# Antibody edits against the small subunit of acetolactate synthase 2

A binder at this site had to cover exposed hydrophobic side chains while accommodating the charges around them. The target, the small subunit of acetolactate synthase 2 from Pasteurellaceae, presented strands on which tryptophan, leucine and valine lay among many acidic residues and a few basic ones.

Target sequence: MTQTEMTIVANHRPEVLERILRVVRHRGFSVTRMKMLLENEKVWLDLTVIGERDVCRLVNQVAKLFDVVDVTCESCE

Starting antibody Fv: VH: QVQLVQSGAEVKKPGSSVKVSCKASGGNFEYHWMSWVRQAPGQGLEYLGEVLAHNGETNYNKKFKGRVTITADKSTSTAYMELSSLRSEDTAVYYCARGLARLTSPEVTMNYWGQGTMVTVSS VL: DVVMTQSPLSLPVTLGQPASISCRSSQSLLDSYGINQLNWFQQRPGQSPRRLIYKASNRASGVPDRFSGSGSGTDFTLKISRVEAEDVGVYYCMQGLHLPATFGQGTKLEIK

The predicted pose of the binder on its target:
């Protein structure tokens, strides 16, 4: 129902994108838009997600991933 | 909690330069753009430019054409704004403001603000 | 540069009454995804600005629900449903989509 945008900066590792998306799925969210760029050996990931649950808990879970160095979400700040 | 603490007030003579610092804490400094905005006494807000500490990339308001230099030091989580060739009309409160982490989103945002630094330019 | 024009510039309001502030931009603020990239800031006397509204209609964290934003493209409105004493200050609209970022002139809200 509610769409939420977040930006994730992560270390460039083979499975980092899959780990992030698995957390999104496990928290009950669907991705509606995704843009990924590699810049200066970091993965910059813009996601738009939809779901019925508290997106700020999703953000916190993503932030705990080993290779995730930063997560920004306006509705959670 | 993100906090931005700026250096203290400055009194400068025309023709000199000023360098204002903005130290960030309580959040990730490297991947967030830091913007600088000024406000002359009794006036509105004016954007000066911004820097991304991660790679040193900057955007400047061309109105200040060559007088503004904005830098960042990752090791101290501090951004700097230097304004040269000062004139009396540069008397203003100078703010730093931290935006979102962005590489693929082009818009400037100003989610958190420093306390402001008064710069007075007088003879 | 995108010109941001606010009206009114001075807004005296009786406590408990609604207030409305208009902001017009010289260019569309719709981004490539159809999102209006318009921000509203509040600056209380003697304080730094604080963000109230982002993306035209979303309240920032900690902003009371009596504040609402609306509009699209070039015409935007900030509304306060019932003005309280703490709402005194200057309100600015801002766009950051088209560099350089630019602000409206500000609207000074006062209790009459």
């Amino acid at each position: 129902m509610t769409q939420t945008e977040m930006t994730i900066v992560a270390n460039h590792r083979p499975e980092v994108l899959e780990r992030i998306l698995r957390v999104v799925r496990h928290r009950g969210f669907s991705v509606t838009r995704m843009k990924m760029l590699l810049e200066n050996e970091k993965v910059w990931l813009d996601l738009t997600v939809i779901g019925e649950r508290d997106v700020c808990r999703l953000v916190n879970q993503v932030a705990k991933l080993f290779d995730v160095v930063d997560v920004t979400c306006e509705s959670c700040e | 909690q993100v906090q931005l603490v700026q250096s203290g007030a400055e009194v400068k003579k025309p023709g000199s330069s000023v360098k204002v610092s903005c130290k960030a804490s309580g959040g990730n400094f490297e991947y967030h753009w830091m913007s600088w905005v000024r406000q002359a006494p009794g006036q509105g807000l004016e954007y000066l430019g911004e820097v991304l500490a991660h790679n040193g990339e900057t955007n400047y308001n061309k109105k200040f054409k060559g007088r503004v230099t904005i830098t960042a030091d990752k090791s101290t989580s501090t951004a700097y704004m230097e304004l040269s060739s000062l004139r009396s009309e540069d008397t203003a409160v100078y703010y730093c403001a931290r935006g979102l982490a962005r590489l693929t989103s082009p818009e400037v945002t100003m989610n958190y603000w420093g306390q402001g630094t008064m710069v007075t330019v007088s003879s | 540069d995108v010109v941001m024009t606010q009206s009114p510039l001075s807004l005296p309001v009786t406590l408990g009454q609604p207030a409305s502030i208009s902001c017009r931009s010289s260019q569309s603020l719709l981004d490539s995804y159809g999102i209006n990239q318009l921000n509203w800031f509040q600056q209380r006397p003697g304080q730094s600005p604080r963000r109230l509204i982002y993306k035209a209609s979303n309240r920032a964290s900690g902003v009371p629900d009596r504040f609402s934003g609306s509009g699209s493209g070039t015409d935007f409105t900030l509304k306060i449903s019932r003005v309280e004493a703490e709402d005194v200050g200057v309100y600015y609209c801002m766009q950051g989509l088209h560099l350089p970022a630019t602000f409206g002139q500000g609207t000074k809200l006062e209790i009459k």

All structures and outcomes described here were computed predictions, not experimental results. Numbering is sequential along each chain and follows no antibody scheme. Antibody residues are marked heavy or light, and each round was compared with the parent, the best design up to that point.

1. Heavy histidine 32 to lysine had essentially no predicted effect on binding. In CDR-H1, the histidine had hydrogen-bonded to target Asp70 and Thr72. Lysine formed a salt bridge with the former and still rested against the latter, apparently an even exchange. The parent was kept.

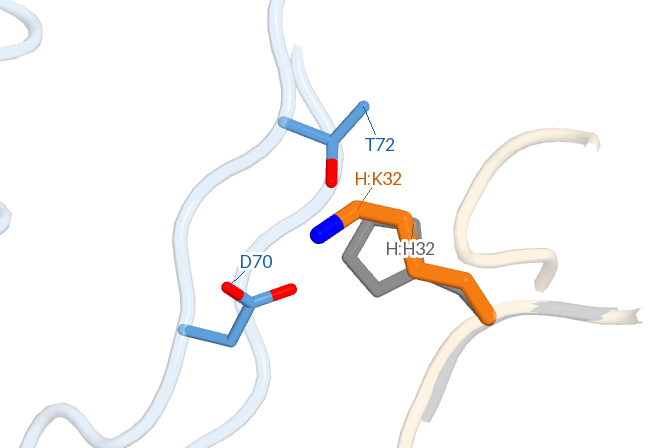
Heavy histidine 32 (gray) to lysine (orange), with target Asp70 and Thr72 in blue. The close-ups each come from a single predicted structure, whose polar contacts are dashed; the description keeps to bonds found in a majority of the models.

2. Heavy asparagine 28 to arginine and light tyrosine 33 to glutamine left predicted binding flat against the parent. Heavy Arg28 lay against target Asp70, as asparagine had, without forming a salt bridge. Light Gln33 traded the tyrosine's hydrogen bond to target Lys35 for one to target Arg33. Neither edit was retained.

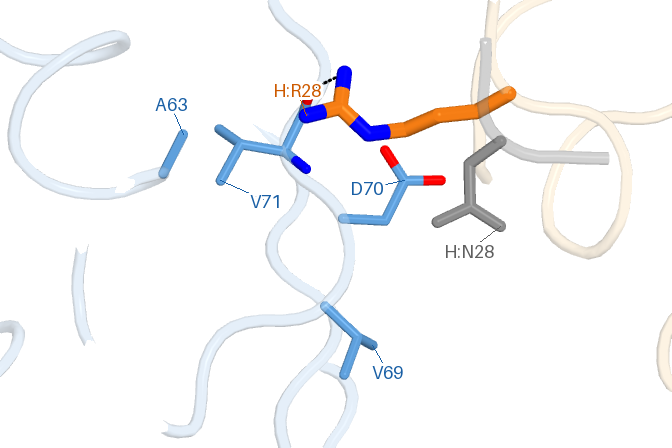
Heavy asparagine 28 to arginine, near target Val69, Asp70 and Val71.

3. Once heavy leucine 103 to valine and heavy threonine 104 to glutamine were introduced, binding was expected to decrease, and the parent stayed. In CDR-H3, the leucine had covered target Glu39 and Trp44, and the threonine had touched target Lys35 and Leu37. The shorter valine may have reached less far, but the variant could not be placed reliably, and neither edit was tested alone.

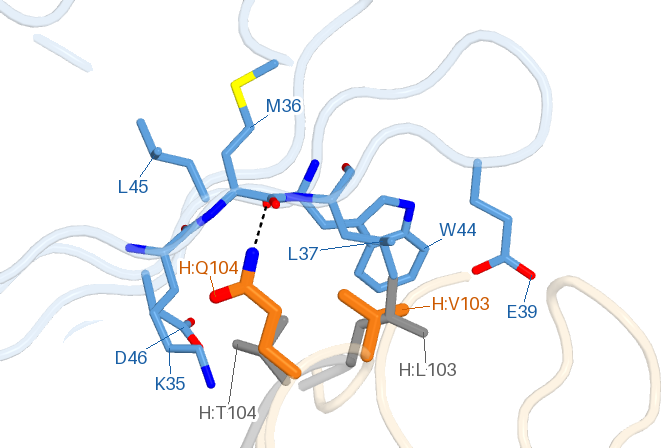
Heavy leucine 103 to valine and threonine 104 to glutamine, with target Lys35, Leu37, Glu39 and Trp44.

4. Per the model, binding after heavy leucine 100 to glutamate and heavy threonine 104 to tyrosine moved sharply downward, and both were discarded. No dependable structure emerged. The leucine had rested on target Glu74, so glutamate plausibly brought repulsion, while tyrosine may have crowded target Lys35 and Leu37.

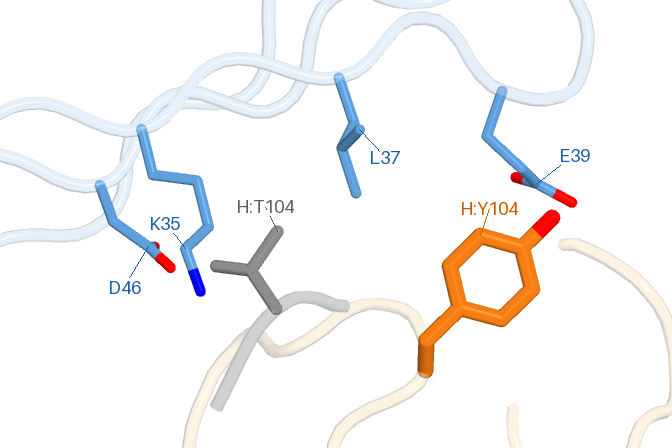
Heavy threonine 104 to tyrosine, laid onto the parent's pose beside target Lys35 and Leu37.

5. Heavy asparagine 28 to tyrosine with heavy leucine 103 to aspartate was predicted to be neutral and was not kept. The tyrosine extended contact from target Asp70 to Val69 and Val71. The aspartate still touched target Trp44 but put a negative charge beside target Glu39. A gain and a penalty may have cancelled, or both may have been small.

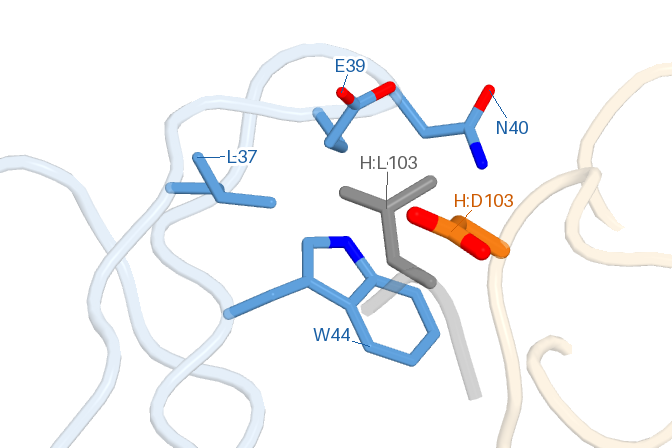
Heavy leucine 103 to aspartate, beside target Glu39 and Trp44.

6. Heavy tyrosine 31 to arginine sent predicted binding far below that of the parent, which was retained. This CDR-H1 ring had nestled among target Val9, Lys42, Trp44 and Val69. Although the variant's geometry was uncertain, this single edit suggested that a flexible, charged side chain could not replace a ring in that largely hydrophobic patch.

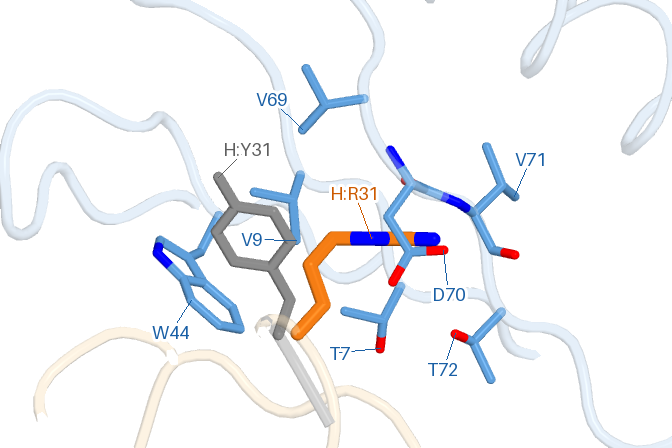
Heavy tyrosine 31 to arginine, laid onto the parent's pose near target Val9, Trp44 and Val69.

7. With heavy histidine 32 to asparagine and heavy histidine 54 to threonine, binding was expected to decrease, so neither advanced. Heavy His32 had hydrogen-bonded to target Asp70 and Thr72, while heavy His54 in CDR-H2 had leaned on target Asn40 and Trp44. The smaller replacements may have lost those contacts, but their placement was unresolved.

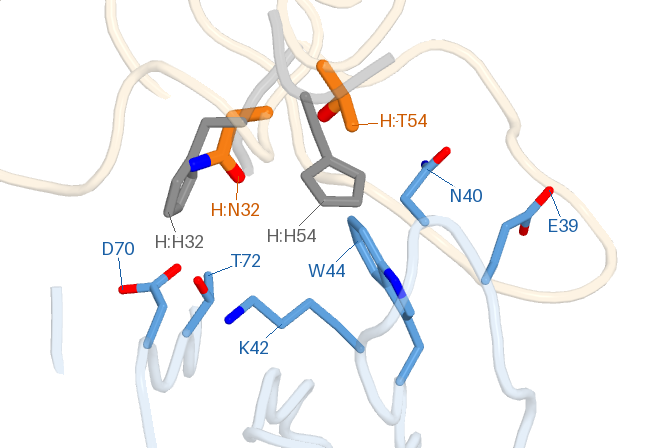
Heavy histidine 32 to asparagine and histidine 54 to threonine, with target Asn40, Trp44, Asp70 and Thr72.

8. Modelled binding after heavy arginine 98 to lysine and heavy leucine 100 to aspartate moved steeply downward, leaving the parent in place. Lysine preserved the charge, though perhaps not the reach, behind the arginine's salt bridge to target Glu77. As in round 4, an acid replaced the leucine facing target Glu74. Repulsion fitted both results, but neither round isolated it or gave a trustworthy structure.

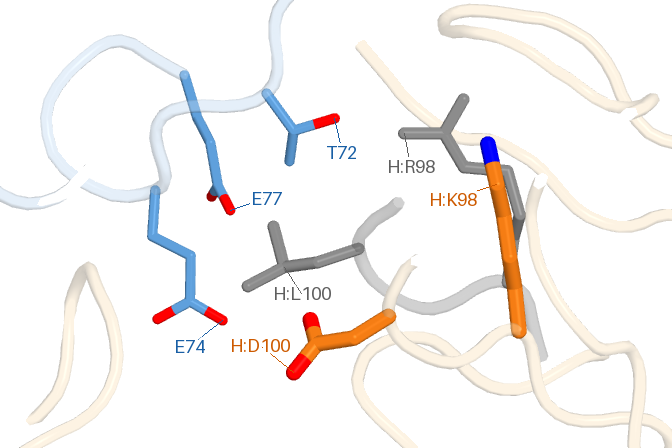
Heavy arginine 98 to lysine and leucine 100 to aspartate, near target Glu74 and Glu77.

9. Heavy leucine 100 to arginine with light tyrosine 54 to histidine had no appreciable effect on computed binding. Arginine gave up the leucine's contact with target Glu74 for a salt bridge to target Glu5 and a hydrogen bond to target Thr7. In the light framework, histidine maintained the tyrosine's contact with target Glu74. The new polar bonds brought no net benefit, and the parent remained.

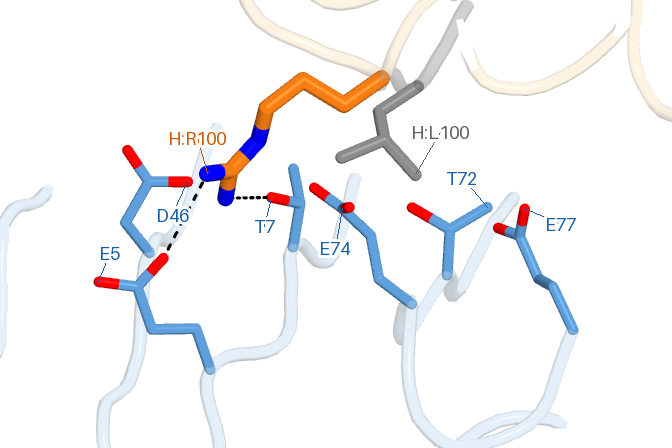
Heavy leucine 100 to arginine, with target Glu5, Thr7 and Glu74.

10. Heavy leucine 103 to tryptophan and heavy threonine 104 to aspartate took predicted binding down, and the pair was dropped. They added bulk near target Glu39 and Trp44, and charge near target Lys35 and Leu37. Without a reliable model of the complex, contacts could not show which change mattered.

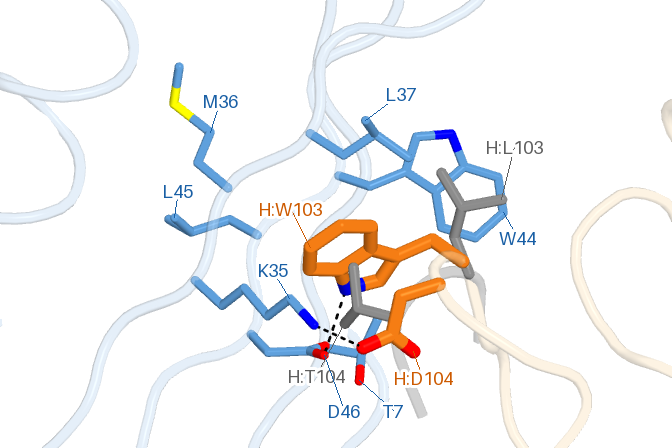
Heavy leucine 103 to tryptophan and threonine 104 to aspartate, with target Lys35, Leu37 and Trp44.

11. Once heavy leucine 52 to valine and heavy serine 105 to glycine were made, binding was expected to stay level. The leucine had only grazed target Trp44, and neither the serine nor the replacements made lasting target contact, so little seemed to be at stake. The parent was unchanged.

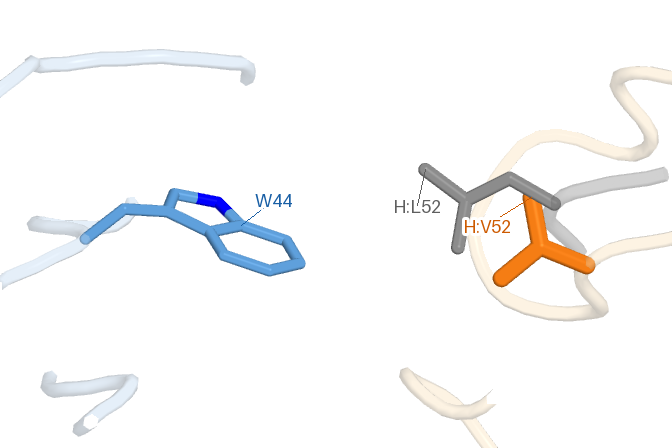
Heavy leucine 52 to valine, near target Trp44.

12. Per the model, binding after light isoleucine 35 to tyrosine moved strongly upward, making this the new parent. In CDR-L1, isoleucine had scarcely reached target Glu5. Tyrosine lay against that residue and hydrogen-bonded to both it and target Gln3. The ring's reach and its hydroxyl apparently outweighed a lost salt bridge between light Lys55 and target Glu5.

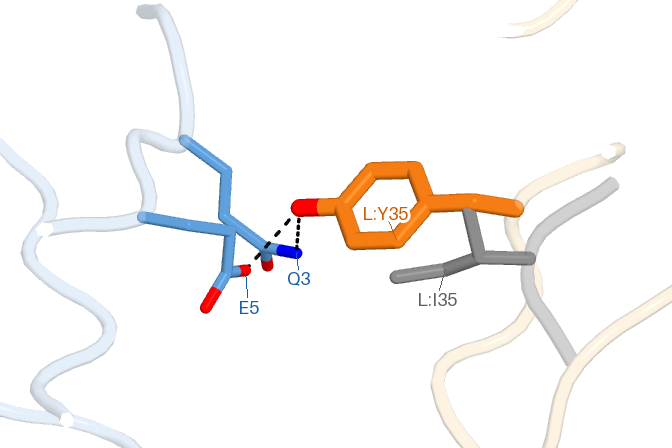
Light isoleucine 35 to tyrosine, with target Gln3 and Glu5.

13. Light serine 32 to aspartate and light tyrosine 33 to lysine brought predicted binding up, and both were carried forward. Where serine had made no stable contact, light Asp32 formed a backbone hydrogen bond with target Arg33. Light Lys33 kept the tyrosine's contacts with target Glu5 and Arg33 and added a backbone hydrogen bond to target Gln3, against which light Tyr35 now settled too. The paired charges may have suited this mixed-charge surface, though their contributions were not separated.

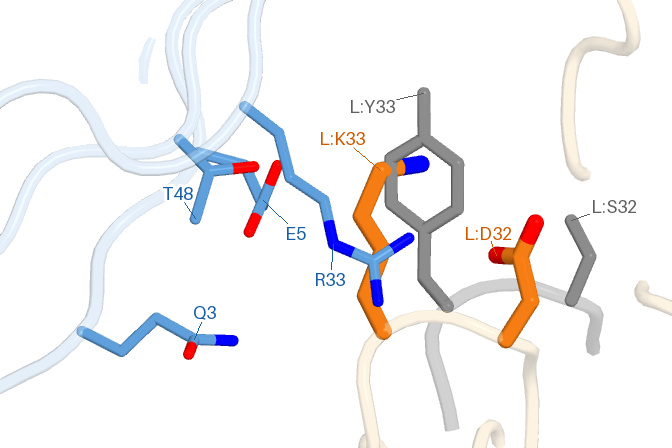
Light serine 32 to aspartate and tyrosine 33 to lysine, with target Gln3, Glu5 and Arg33.

14. Heavy histidine 54 to asparagine with light tyrosine 35 to isoleucine was predicted to be highly unfavorable and was set aside. The histidine had engaged target Asn40, Lys42 and Trp44, whereas asparagine only brushed the first. Isoleucine forfeited the hydrogen bonds to target Gln3 and Glu5. Reversing round 12 probably explained much of the decline, and the heavy edit may have added to it.

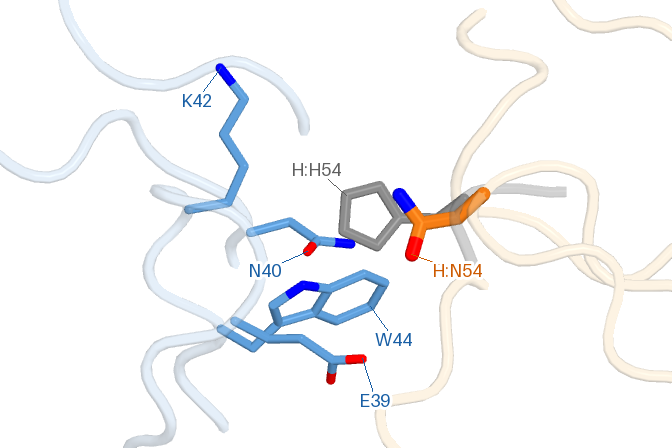
Heavy histidine 54 to asparagine, near target Asn40, Lys42 and Trp44.

15. With heavy histidine 54 to phenylalanine and heavy threonine 104 to aspartate, binding was expected to increase, and the variant became the parent. Phenylalanine lost a backbone hydrogen bond to target Asn40 but spread across target Glu39, Asn40, Lys42 and Trp44. Aspartate stayed against target Leu37 and formed a salt bridge with target Lys35, despite the nearby negative charge of target Asp46. Either edit could have driven the gain. The same aspartate had appeared in round 10, making heavy Trp103 the likelier cause of that loss.

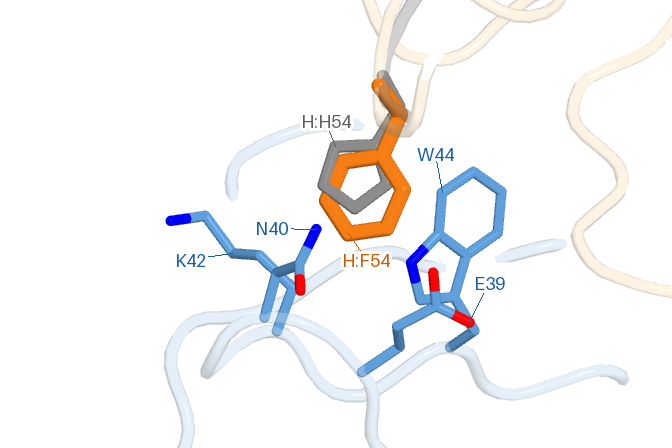
Heavy histidine 54 to phenylalanine, with target Glu39, Asn40, Lys42 and Trp44.

16. Modelled binding after heavy leucine 100 to isoleucine and heavy arginine 102 to threonine moved neither up nor down, so the parent stood. Isoleucine preserved the contact with target Glu74. Threonine merely skimmed target Trp44, surrendering the arginine's salt bridge to target Glu5 and hydrogen bond to target Thr7. Light Lys33 gained a backbone hydrogen bond to target Gln3, but the contacts did not clearly explain the tolerance.

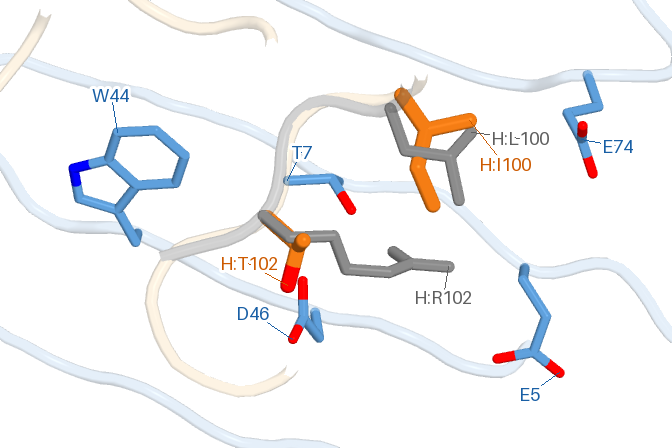
Heavy leucine 100 to isoleucine and arginine 102 to threonine, with target Glu5, Thr7, Trp44 and Glu74.

The best design came from round 15 and was predicted to bind far better than the start. It carried light Asp32, Lys33 and Tyr35, together with heavy Phe54 and Asp104.

Final sequence: VH: QVQLVQSGAEVKKPGSSVKVSCKASGGNFEYHWMSWVRQAPGQGLEYLGEVLAFNGETNYNKKFKGRVTITADKSTSTAYMELSSLRSEDTAVYYCARGLARLDSPEVTMNYWGQGTMVTVSS VL: DVVMTQSPLSLPVTLGQPASISCRSSQSLLDDKGYNQLNWFQQRPGQSPRRLIYKASNRASGVPDRFSGSGSGTDFTLKISRVEAEDVGVYYCMQGLHLPATFGQGTKLEIK

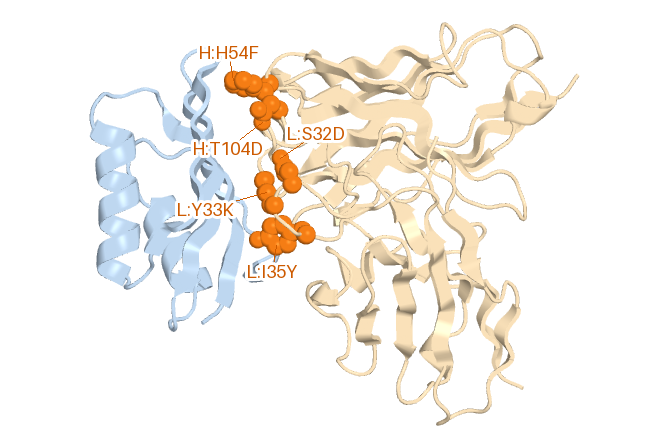
The final complex, with the target pale blue, the antibody pale orange and side chains that differ from the start as orange spheres.

The predictions most clearly favored two aromatic residues: heavy Tyr31 in the hydrophobic patch of target Val9, Trp44 and Val69, and light Tyr35 reaching the polar target Gln3 and Glu5. As pairs, they also favored light Asp32 and Lys33 near target Arg33 and Glu5, and heavy Phe54 on target Trp44 with heavy Asp104 beside target Lys35. Light Arg51 and Lys55 formed salt bridges with target Glu74 but were never varied.

The predictions argued against arginine at heavy 31 and, less directly, against acids at heavy 100, where leucine, isoleucine and arginine were tolerated. Paired edits also cast doubt on small polar residues at heavy 54, valine or tryptophan at heavy 103, and glutamine or tyrosine at heavy 104. Overall, the models favored rings that covered the surface with compatible charges around them, and a new salt bridge did not guarantee a gain.